The starting design is a 114-residue nanobody that sits mainly against strands of its target, hydroxymyristoyl-ACP dehydratase from Bacteroidaceae. All structures and outcomes here are computed predictions, not measurements.

Target sequence: MLLENFYKIIHIKEREDGKQEIEIELNPGHVLYQGHFPGQPVVPGVCTLQIIKESAEQIASQPLQYVQIASSKFLSAINPLETPLLQLFIRLEKTEEHLFKLQAEGICNGKEFIKLKAVLMASKYQ

Starting design: QVQLVESGGGLVQAEGSLRLSCLVSGDFSNYYFMGWYRQAPGKQREFVARITKFGSTDYADSVRGRFTISKDNSKKTLYLQMGSLQPEDTAVYYCRLRGYDDYWGQGTQVTVSS

A model of the two together, with the target as the first chain:
Amino acid sequence: MLLENFYKIIHIKEREDGKQEIEIELNPGHVLYQGHFPGQPVVPGVCTLQIIKESAEQIASQPLQYVQIASSKFLSAINPLETPLLQLFIRLEKTEEHLFKLQAEGICNGKEFIKLKAVLMASKYQ
Amino acid sequence: QVQLVESGGGLVQAEGSLRLSCLVSGDFSNYYFMGWYRQAPGKQREFVARITKFGSTDYADSVRGRFTISKDNSKKTLYLQMGSLQPEDTAVYYCRLRGYDDYWGQGTQVTVSS
């Protein structure tokens, strides 16, 4: 599955608390939604994990890979036809050479849809 | 959630050997870094050895060539084989499991007599 044309990052803003705020626009016409699900499109949870990883890659300016999902809570479904706009709040902290601690929260239409705690690693180091 | 229990410490004469073990209760193979640290009296805790989940290793210069870190995923156990021990190696040795959270064992005393 190609995530190209699935979404775009509208902008990234650093908050005073050190978190990055990322505004995401989904593409409601993406071919993935023809199968997931006909008549009622839903963003797959794995796609939200991919969007968060790619947002973290923008913040860190380098390719990253998940090396641990410590917790993931999928709190609500996203229908891109109801609203294509997501807000992500990401704290990305370098903890060792080539390792990053990730905290992420996602908001869609005033509702939290994901809370994520993970460890990412620079892909070139692997 | 995750507990680490070190064993294998004790008193040994200089030039002797010891093998430390760290038994992990809970998730073991998902963590990227596993390692050993030590703390001598009056000193800060210092890095000794590290192994990644893919088997890549790294050592402090003071122990390189004398100590070997290894792991056994099926036994959920991290090992430190210590050879050519010197009195300067006397310390409490701690295992560490590093992921999103940082887990440490309670430590095992290693004492090297001259």

Residues are numbered sequentially along each chain, not by an antibody scheme. All three binding loops reach the target: CDR1 lies against its Gln68, Glu96, Leu99 and Met121, CDR2 meets its Val67 and Gln126, and CDR3 extends from its Glu96 to its Ala70. Each design alters the parent sequence, meaning the best one so far.

## Design 1

Binder Asn30 rests on target Gln68, and binder Phe33 on target Glu96 and Leu99. How does a design with asparagine 30 to leucine and phenylalanine 33 to tryptophan fare?

Result: It is predicted to fare worse. No reliable pose emerges, and neither substitution can be blamed alone.

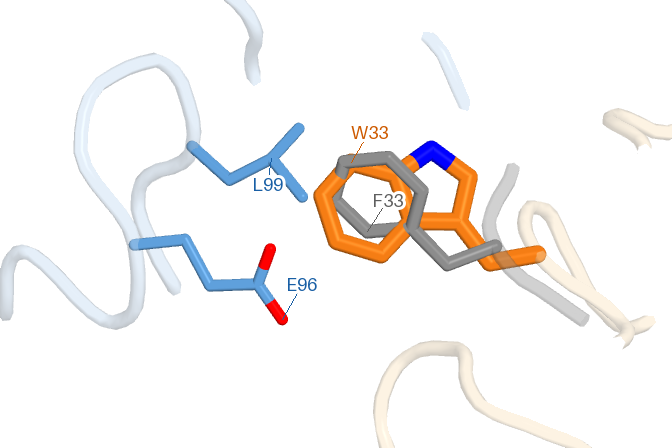
Phenylalanine 33 to tryptophan, with the old side chain gray, the new one orange, and target Glu96 and Leu99 blue. These views use one predicted model apiece and draw its polar contacts as dashes; the text goes by what most predictions agree on, which may be fewer bonds.

## Design 2

If we change only asparagine 30 to serine, where the binder meets target Gln68, should we expect improvement?

Result: No, expect no meaningful change, so the parent sequence stays. A smaller polar residue may be an adequate stand-in, though its contacts are uncertain.

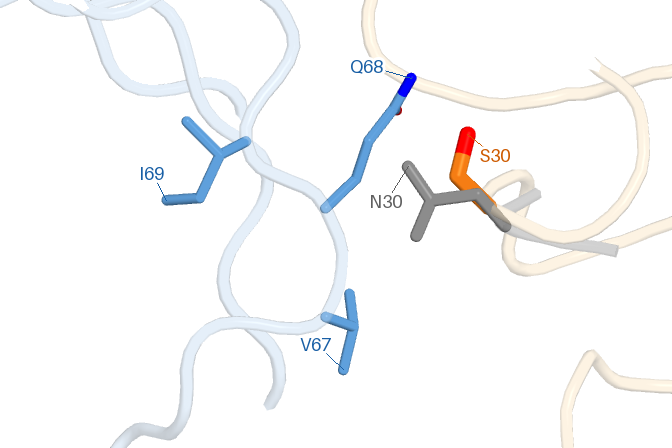
Asparagine 30 to serine, near target Val67, Gln68 and Ile69.

## Design 3

Binder Phe33 touches target Glu96 and Leu99. Binder Tyr100 lies on target Ala70, Lys101, Gln103, Lys117 and Ala118, hydrogen-bonding to Gln103 and, through its backbone, to Gln68 and Lys101. Is the binder worse after phenylalanine 33 to serine and tyrosine 100 to lysine?

Result: Yes, it is predicted to bind worse. Its placement is unclear, but losing two rings plausibly costs packing.

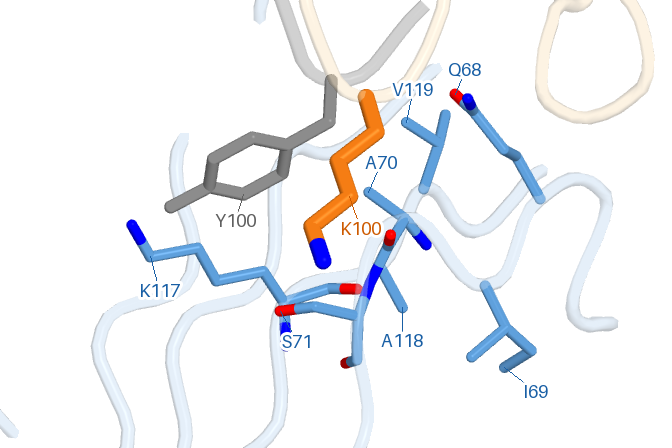
Tyrosine 100 to lysine, overlaid on the parent pose near target Ala70 and Lys117.

## Design 4

Binder Gly99 only grazes target Gln68 and Val119. Does glycine 99 to leucine favor binding or disfavor it?

Result: The prediction disfavors it, and gives no dependable pose. The loop may need glycine's flexibility, or lack room for a large side chain.

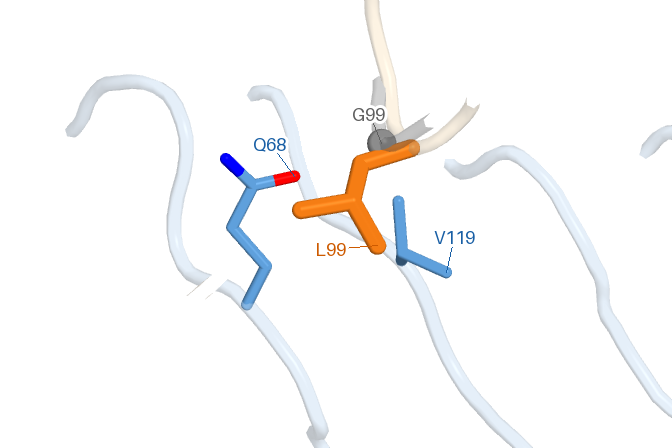
Glycine 99 to leucine, beside target Gln68 and Val119.

## Design 5

Binder Tyr32 covers target Leu99 and Met121, binder Arg50 has no steady partner, and binder Tyr100 occupies the target's Ala70 patch. Are tyrosine 32 to serine, arginine 50 to valine and tyrosine 100 to tryptophan together a gain or a loss?

Result: A predicted loss, with contacts unresolved. Serine may offer too little nonpolar surface, or tryptophan too much bulk.

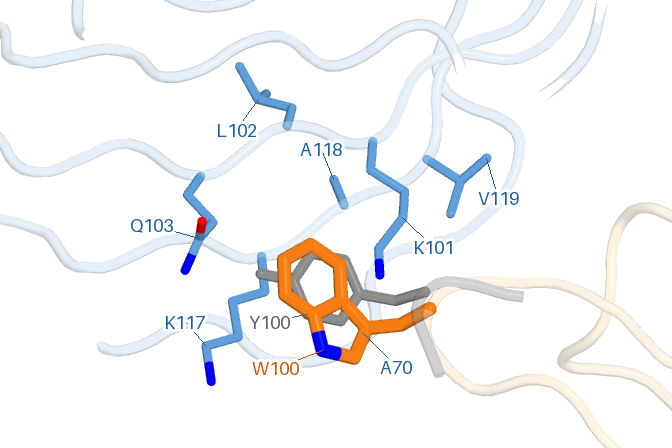
Tyrosine 100 to tryptophan, near target Ala70, Gln103 and Lys117.

## Design 6

Binder Tyr31 brushes target Gln68, binder Arg50 lacks a lasting contact, and binder Arg96 forms a salt bridge with target Glu96. How do tyrosine 31 to histidine, arginine 50 to aspartate and arginine 96 to tryptophan fare?

Result: The design is predicted to fare worse. Without a trustworthy pose, the cause remains open.

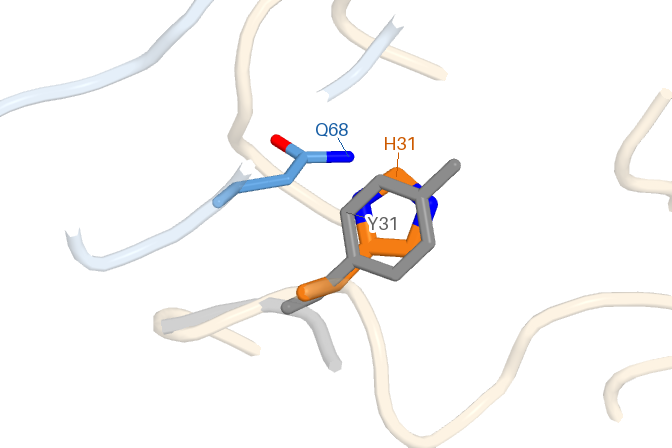
Tyrosine 31 to histidine, overlaid on the parent pose beside target Gln68.

## Design 7

Binder Phe33 lies against target Glu96 and Leu99, while binder Arg98 hydrogen-bonds to target Thr95 and forms a salt bridge with Glu96. Should we expect improvement from phenylalanine 33 to tyrosine and arginine 98 to leucine?

Result: Yes, improvement is expected, and this becomes the parent sequence. The pose shifts: binder Tyr33 meets target Glu97 and Leu99, and binder Leu98 just reaches that same leucine. The new seating may outweigh the lost polar contacts, but the two substitutions' effects cannot be separated.

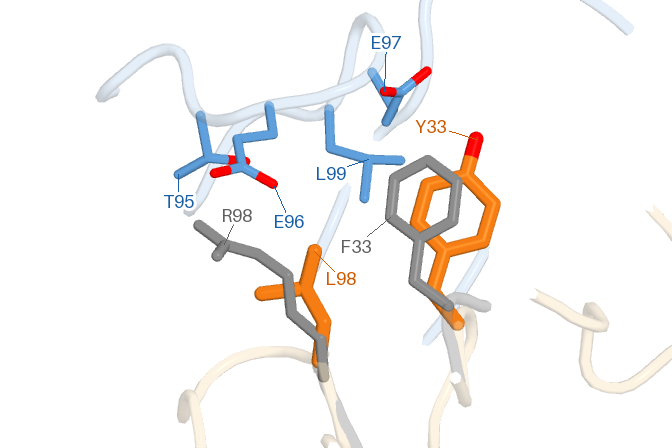
Phenylalanine 33 to tyrosine and arginine 98 to leucine, near target Thr95, Glu96, Glu97 and Leu99.

## Design 8

Binder Arg96 pairs with target Glu96, and binder Gly99 skims target Gln68 and Val119. Do arginine 96 to tyrosine and glycine 99 to tyrosine favor binding or disfavor it?

Result: They strongly disfavor predicted binding. No clear pose forms, and crowding at binder position 99 would fit design 4.

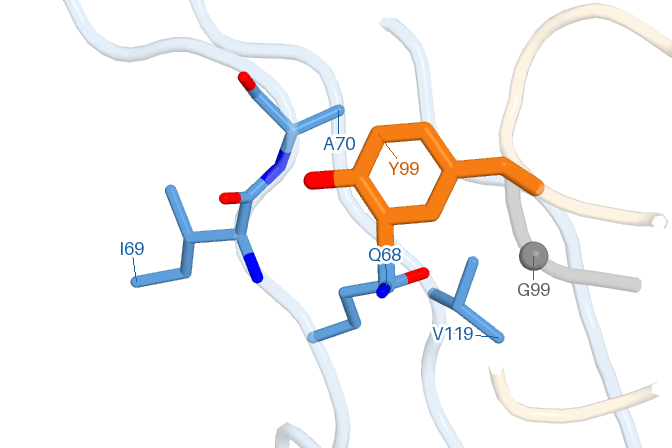
Glycine 99 to tyrosine, near target Gln68, Ala70 and Val119.

## Design 9

Binder Asn30 touches target Gln68 and hydrogen-bonds to the backbone of target Ile69. Binder Gly99 grazes target Gln68 and Val119, while binder Tyr100 covers the target's Ala70 patch. Are asparagine 30 to isoleucine, glycine 99 to phenylalanine and tyrosine 100 to arginine a gain or a loss?

Result: A large predicted loss, with no settled pose. Giving up a polar side chain, a flexible glycine and a packed ring could each contribute.

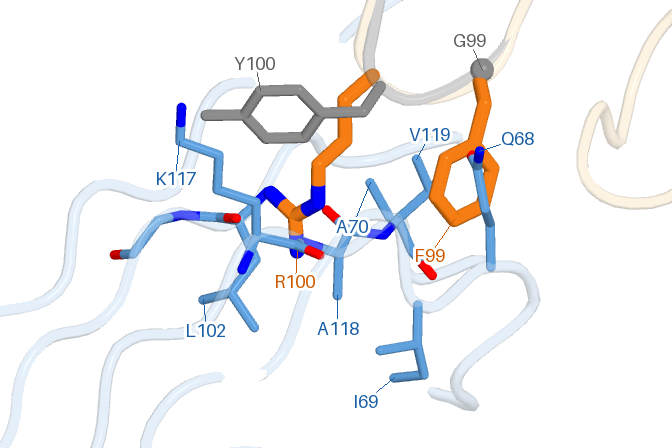
Tyrosine 100 to arginine and glycine 99 to phenylalanine, overlaid on the parent pose near target Gln68, Ala70 and Val119.

## Design 10

Binder Tyr100 lies on the target's Ala70 patch and hydrogen-bonds to its Gln103. Is tyrosine 100 to histidine alone a gain or a loss?

Result: Seemingly a loss in predicted binding. Binder His100 makes backbone hydrogen bonds to target Gln68 and Lys101 and bonds to the backbone of target Leu102, but loses the Gln103 bond and the packing against Lys101. A smaller, more polar ring probably covers this patch less well.

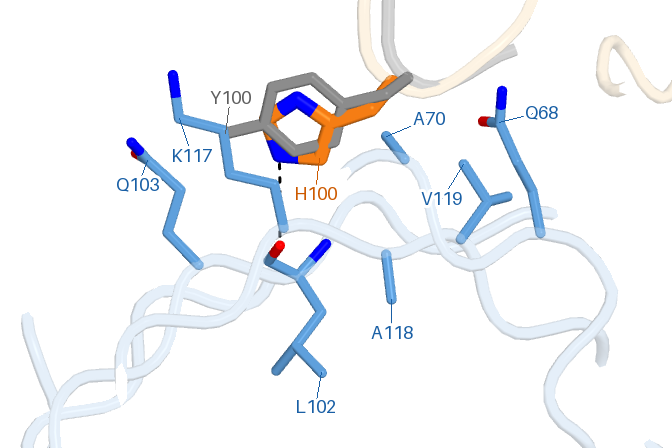
Tyrosine 100 to histidine, near target Ala70, Leu102 and Gln103.

## Design 11

Binder Arg96 bridges to target Glu96, and binder Gly99 lightly meets target Gln68 and Val119. How do arginine 96 to valine and glycine 99 to arginine fare?

Result: Far worse, by prediction. The contacts cannot be established, though a large residue replacing glycine is again a suspect.

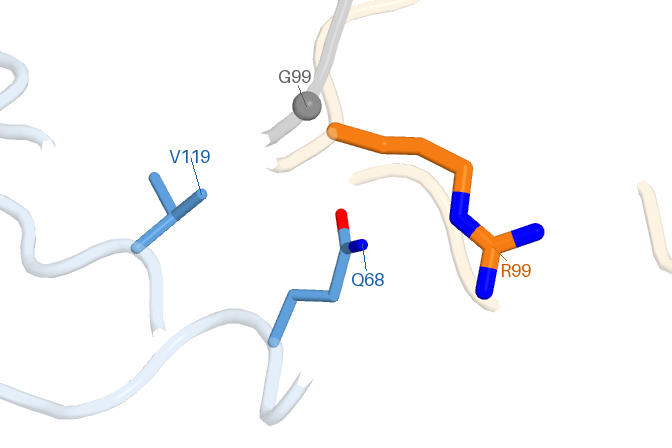
Glycine 99 to arginine, beside target Gln68 and Val119.

## Design 12

Binder Tyr31 and Leu98 graze target Gln68 and Leu99 respectively, and binder Lys53 hydrogen-bonds to the backbone of target Val67. Should we expect improvement from tyrosine 31 to leucine, lysine 53 to arginine and leucine 98 to histidine?

Result: No, expect a steep decline. There is no reliable pose to explain it.

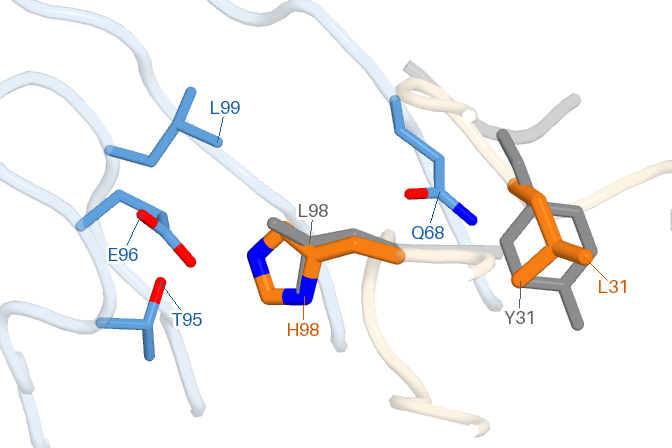
Leucine 98 to histidine and tyrosine 31 to leucine, near target Gln68, Glu96 and Leu99.

## Design 13

Binder Tyr32 rests on target Val67, Leu99 and Met121, and binder Tyr100 on the target's Ala70 patch. Is the binder worse after tyrosine 32 to tryptophan and tyrosine 100 to lysine?

Result: Yes, it is predicted to bind far worse, with its placement uncertain. Tryptophan may be too large, and a positive charge may sit poorly near target Lys101 and Lys117.

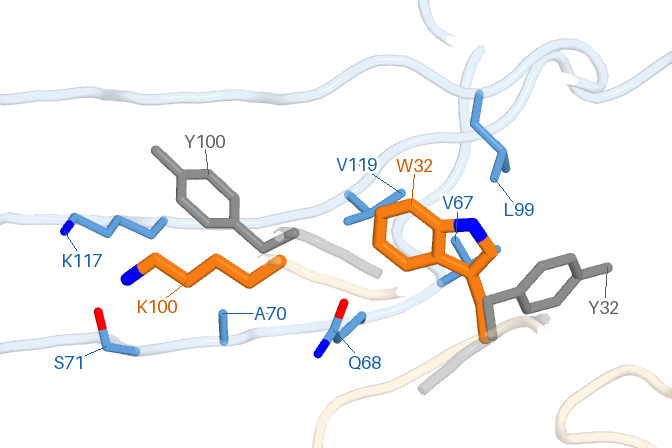
Tyrosine 100 to lysine and tyrosine 32 to tryptophan, overlaid on the parent pose near target Val67, Ala70, Leu99 and Lys117.

## Design 14

Binder Tyr32 touches target Val67, Leu99 and Met121, binder Met34 has no steady target contact, and binder Tyr100 bonds to target Gln103 within the Ala70 patch. Do tyrosine 32 to valine, methionine 34 to leucine and tyrosine 100 to phenylalanine favor binding or disfavor it?

Result: They strongly favor predicted binding, and all three enter the parent sequence. Binder Val32 nestles against target Val67, Leu99 and Val119, while binder Leu34 stays out of steady contact. Binder Phe100 loses the Gln103 hydrogen bond but keeps the packing, and its backbone bonds to target Lys101 as well as Gln68. Nonpolar side chains may suit both patches, though no single substitution can take the credit.

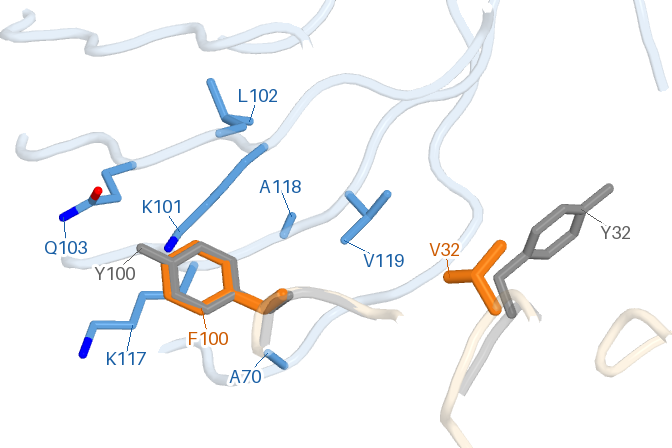
Tyrosine 100 to phenylalanine and tyrosine 32 to valine, with target Ala70, Lys101, Gln103 and Val119.

## Design 15

Binder Ser29 makes no lasting contact with the target. Is serine 29 to aspartate a gain or a loss?

Result: A predicted gain, and it joins the parent sequence. Binder Asp29 also lacks a steady partner, so contacts do not explain this. Loop shape or longer-range charge effects might.

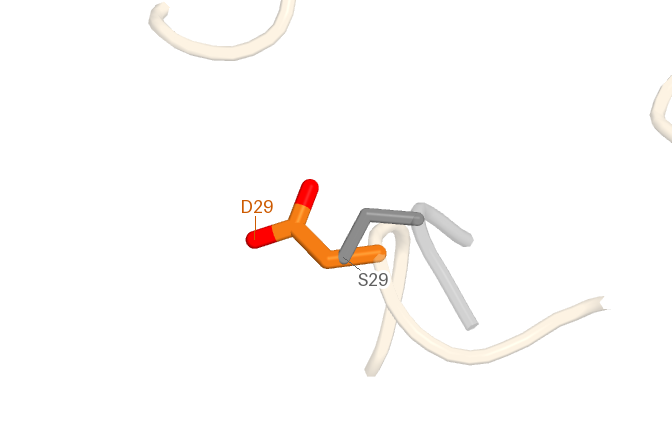
Serine 29 to aspartate, with no target residue close enough to draw.

## Design 16

Binder Tyr33 now hydrogen-bonds to target His98 and leans on it and target Leu99. Binder Leu98 touches target Glu96, and binder Phe100 covers the target's Ala70 patch. How do tyrosine 33 to threonine, leucine 98 to tyrosine and phenylalanine 100 to aspartate fare?

Result: The design is predicted to fare far worse and has no dependable pose. Replacing a well-packed ring with a short, charged aspartate is one likely cost.

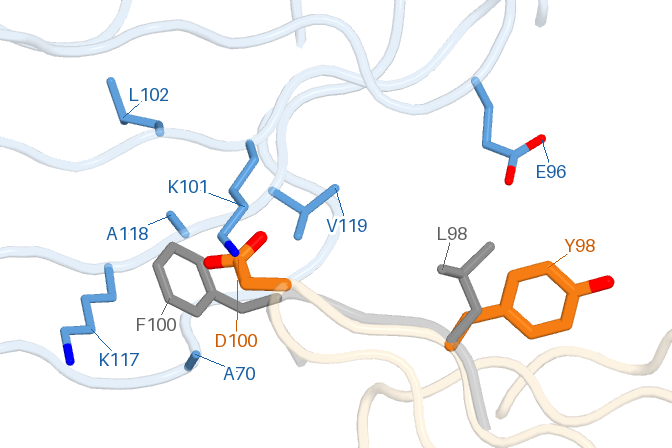
Phenylalanine 100 to aspartate and leucine 98 to tyrosine, overlaid on the parent pose near target Ala70, Glu96 and Lys101.

## Design 17

Binder Tyr31 skims target Gln68, and binder Ser56 has no regular target contact. Should we expect improvement from tyrosine 31 to tryptophan and serine 56 to lysine?

Result: No, expect little change, and the parent sequence stands. Binder Asn30 gains a hydrogen bond to target Gln68, but both new side chains remain peripheral, which may be why they matter little.

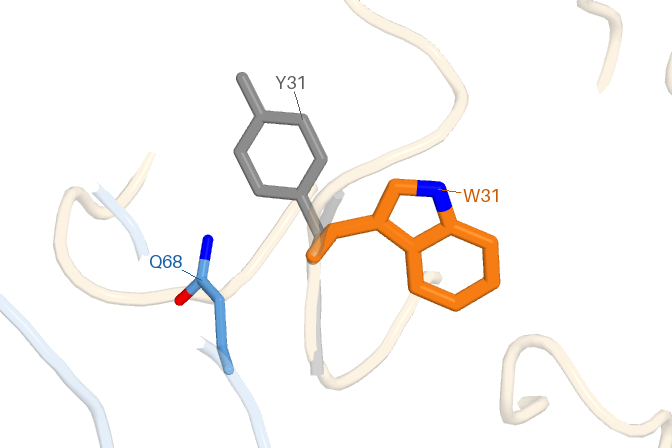
Tyrosine 31 to tryptophan, beside target Gln68.

## Design 18

Binder Arg96 holds its salt bridge with target Glu96. Is the binder worse after arginine 96 to asparagine?

Result: No, it is predicted to bind about the same, and the parent sequence is kept. Binder Asn96 has no steady partner, and the packing of binder Tyr33 on target Leu99 and binder Leu98 on target Glu96 is lost too. The bridge appears dispensable here, which points toward the glycine substitutions as the trouble in designs 8 and 11.

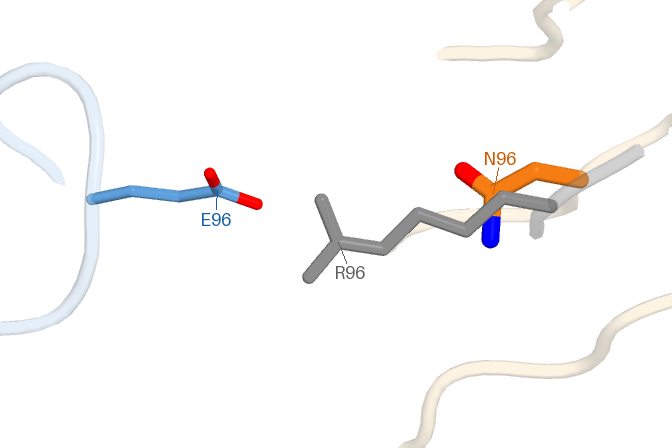
Arginine 96 to asparagine, beside target Glu96.

## Which design comes out best?

Design 15 is predicted to be far better than the start, with moderate confidence in its interface. It carries serine 29 to aspartate, tyrosine 32 to valine, phenylalanine 33 to tyrosine, methionine 34 to leucine, arginine 98 to leucine and tyrosine 100 to phenylalanine.

Final sequence: QVQLVESGGGLVQAEGSLRLSCLVSGDFDNYVYLGWYRQAPGKQREFVARITKFGSTDYADSVRGRFTISKDNSKKTLYLQMGSLQPEDTAVYYCRLLGFDDYWGQGTQVTVSS

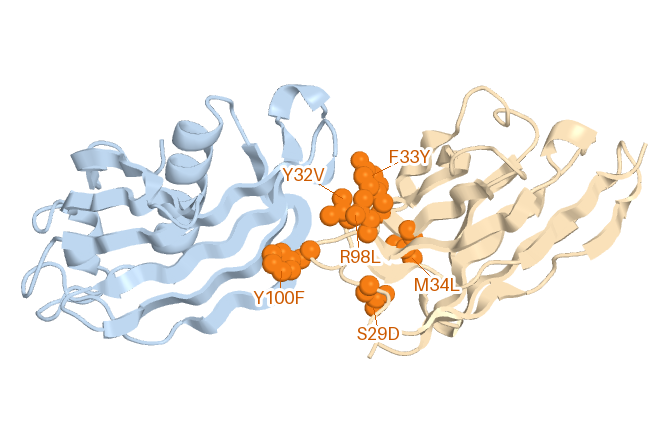
The final complex, with the target pale blue, the binder pale orange, and side chains that differ from the start as orange spheres.

## What does this target want from a binder?

The predictions favor a phenyl ring at binder position 100, lying on target Ala70, Lys101, Gln103, Lys117 and Ala118, with backbone hydrogen bonds holding it in place and glycine beside it at 99. They also favor a compact nonpolar residue at binder position 32 against target Val67, Leu99 and Val119, tyrosine at 33 against target His98 and Leu99, and leucine at 98, although these gains come in combinations. Aspartate at binder position 29 helps without steady contact.

Polar links complete the modelled interface: binder Asn30 to target Gln68 and Ile69, binder Arg50 to target Tyr125, and binder Arg96 to target Glu96. Serine at binder position 30 and asparagine at 96 are each tolerated. The predictions argue against large side chains at binder position 99 and histidine at 100, and every design with a charged residue at 100 fares worse, though always alongside other substitutions.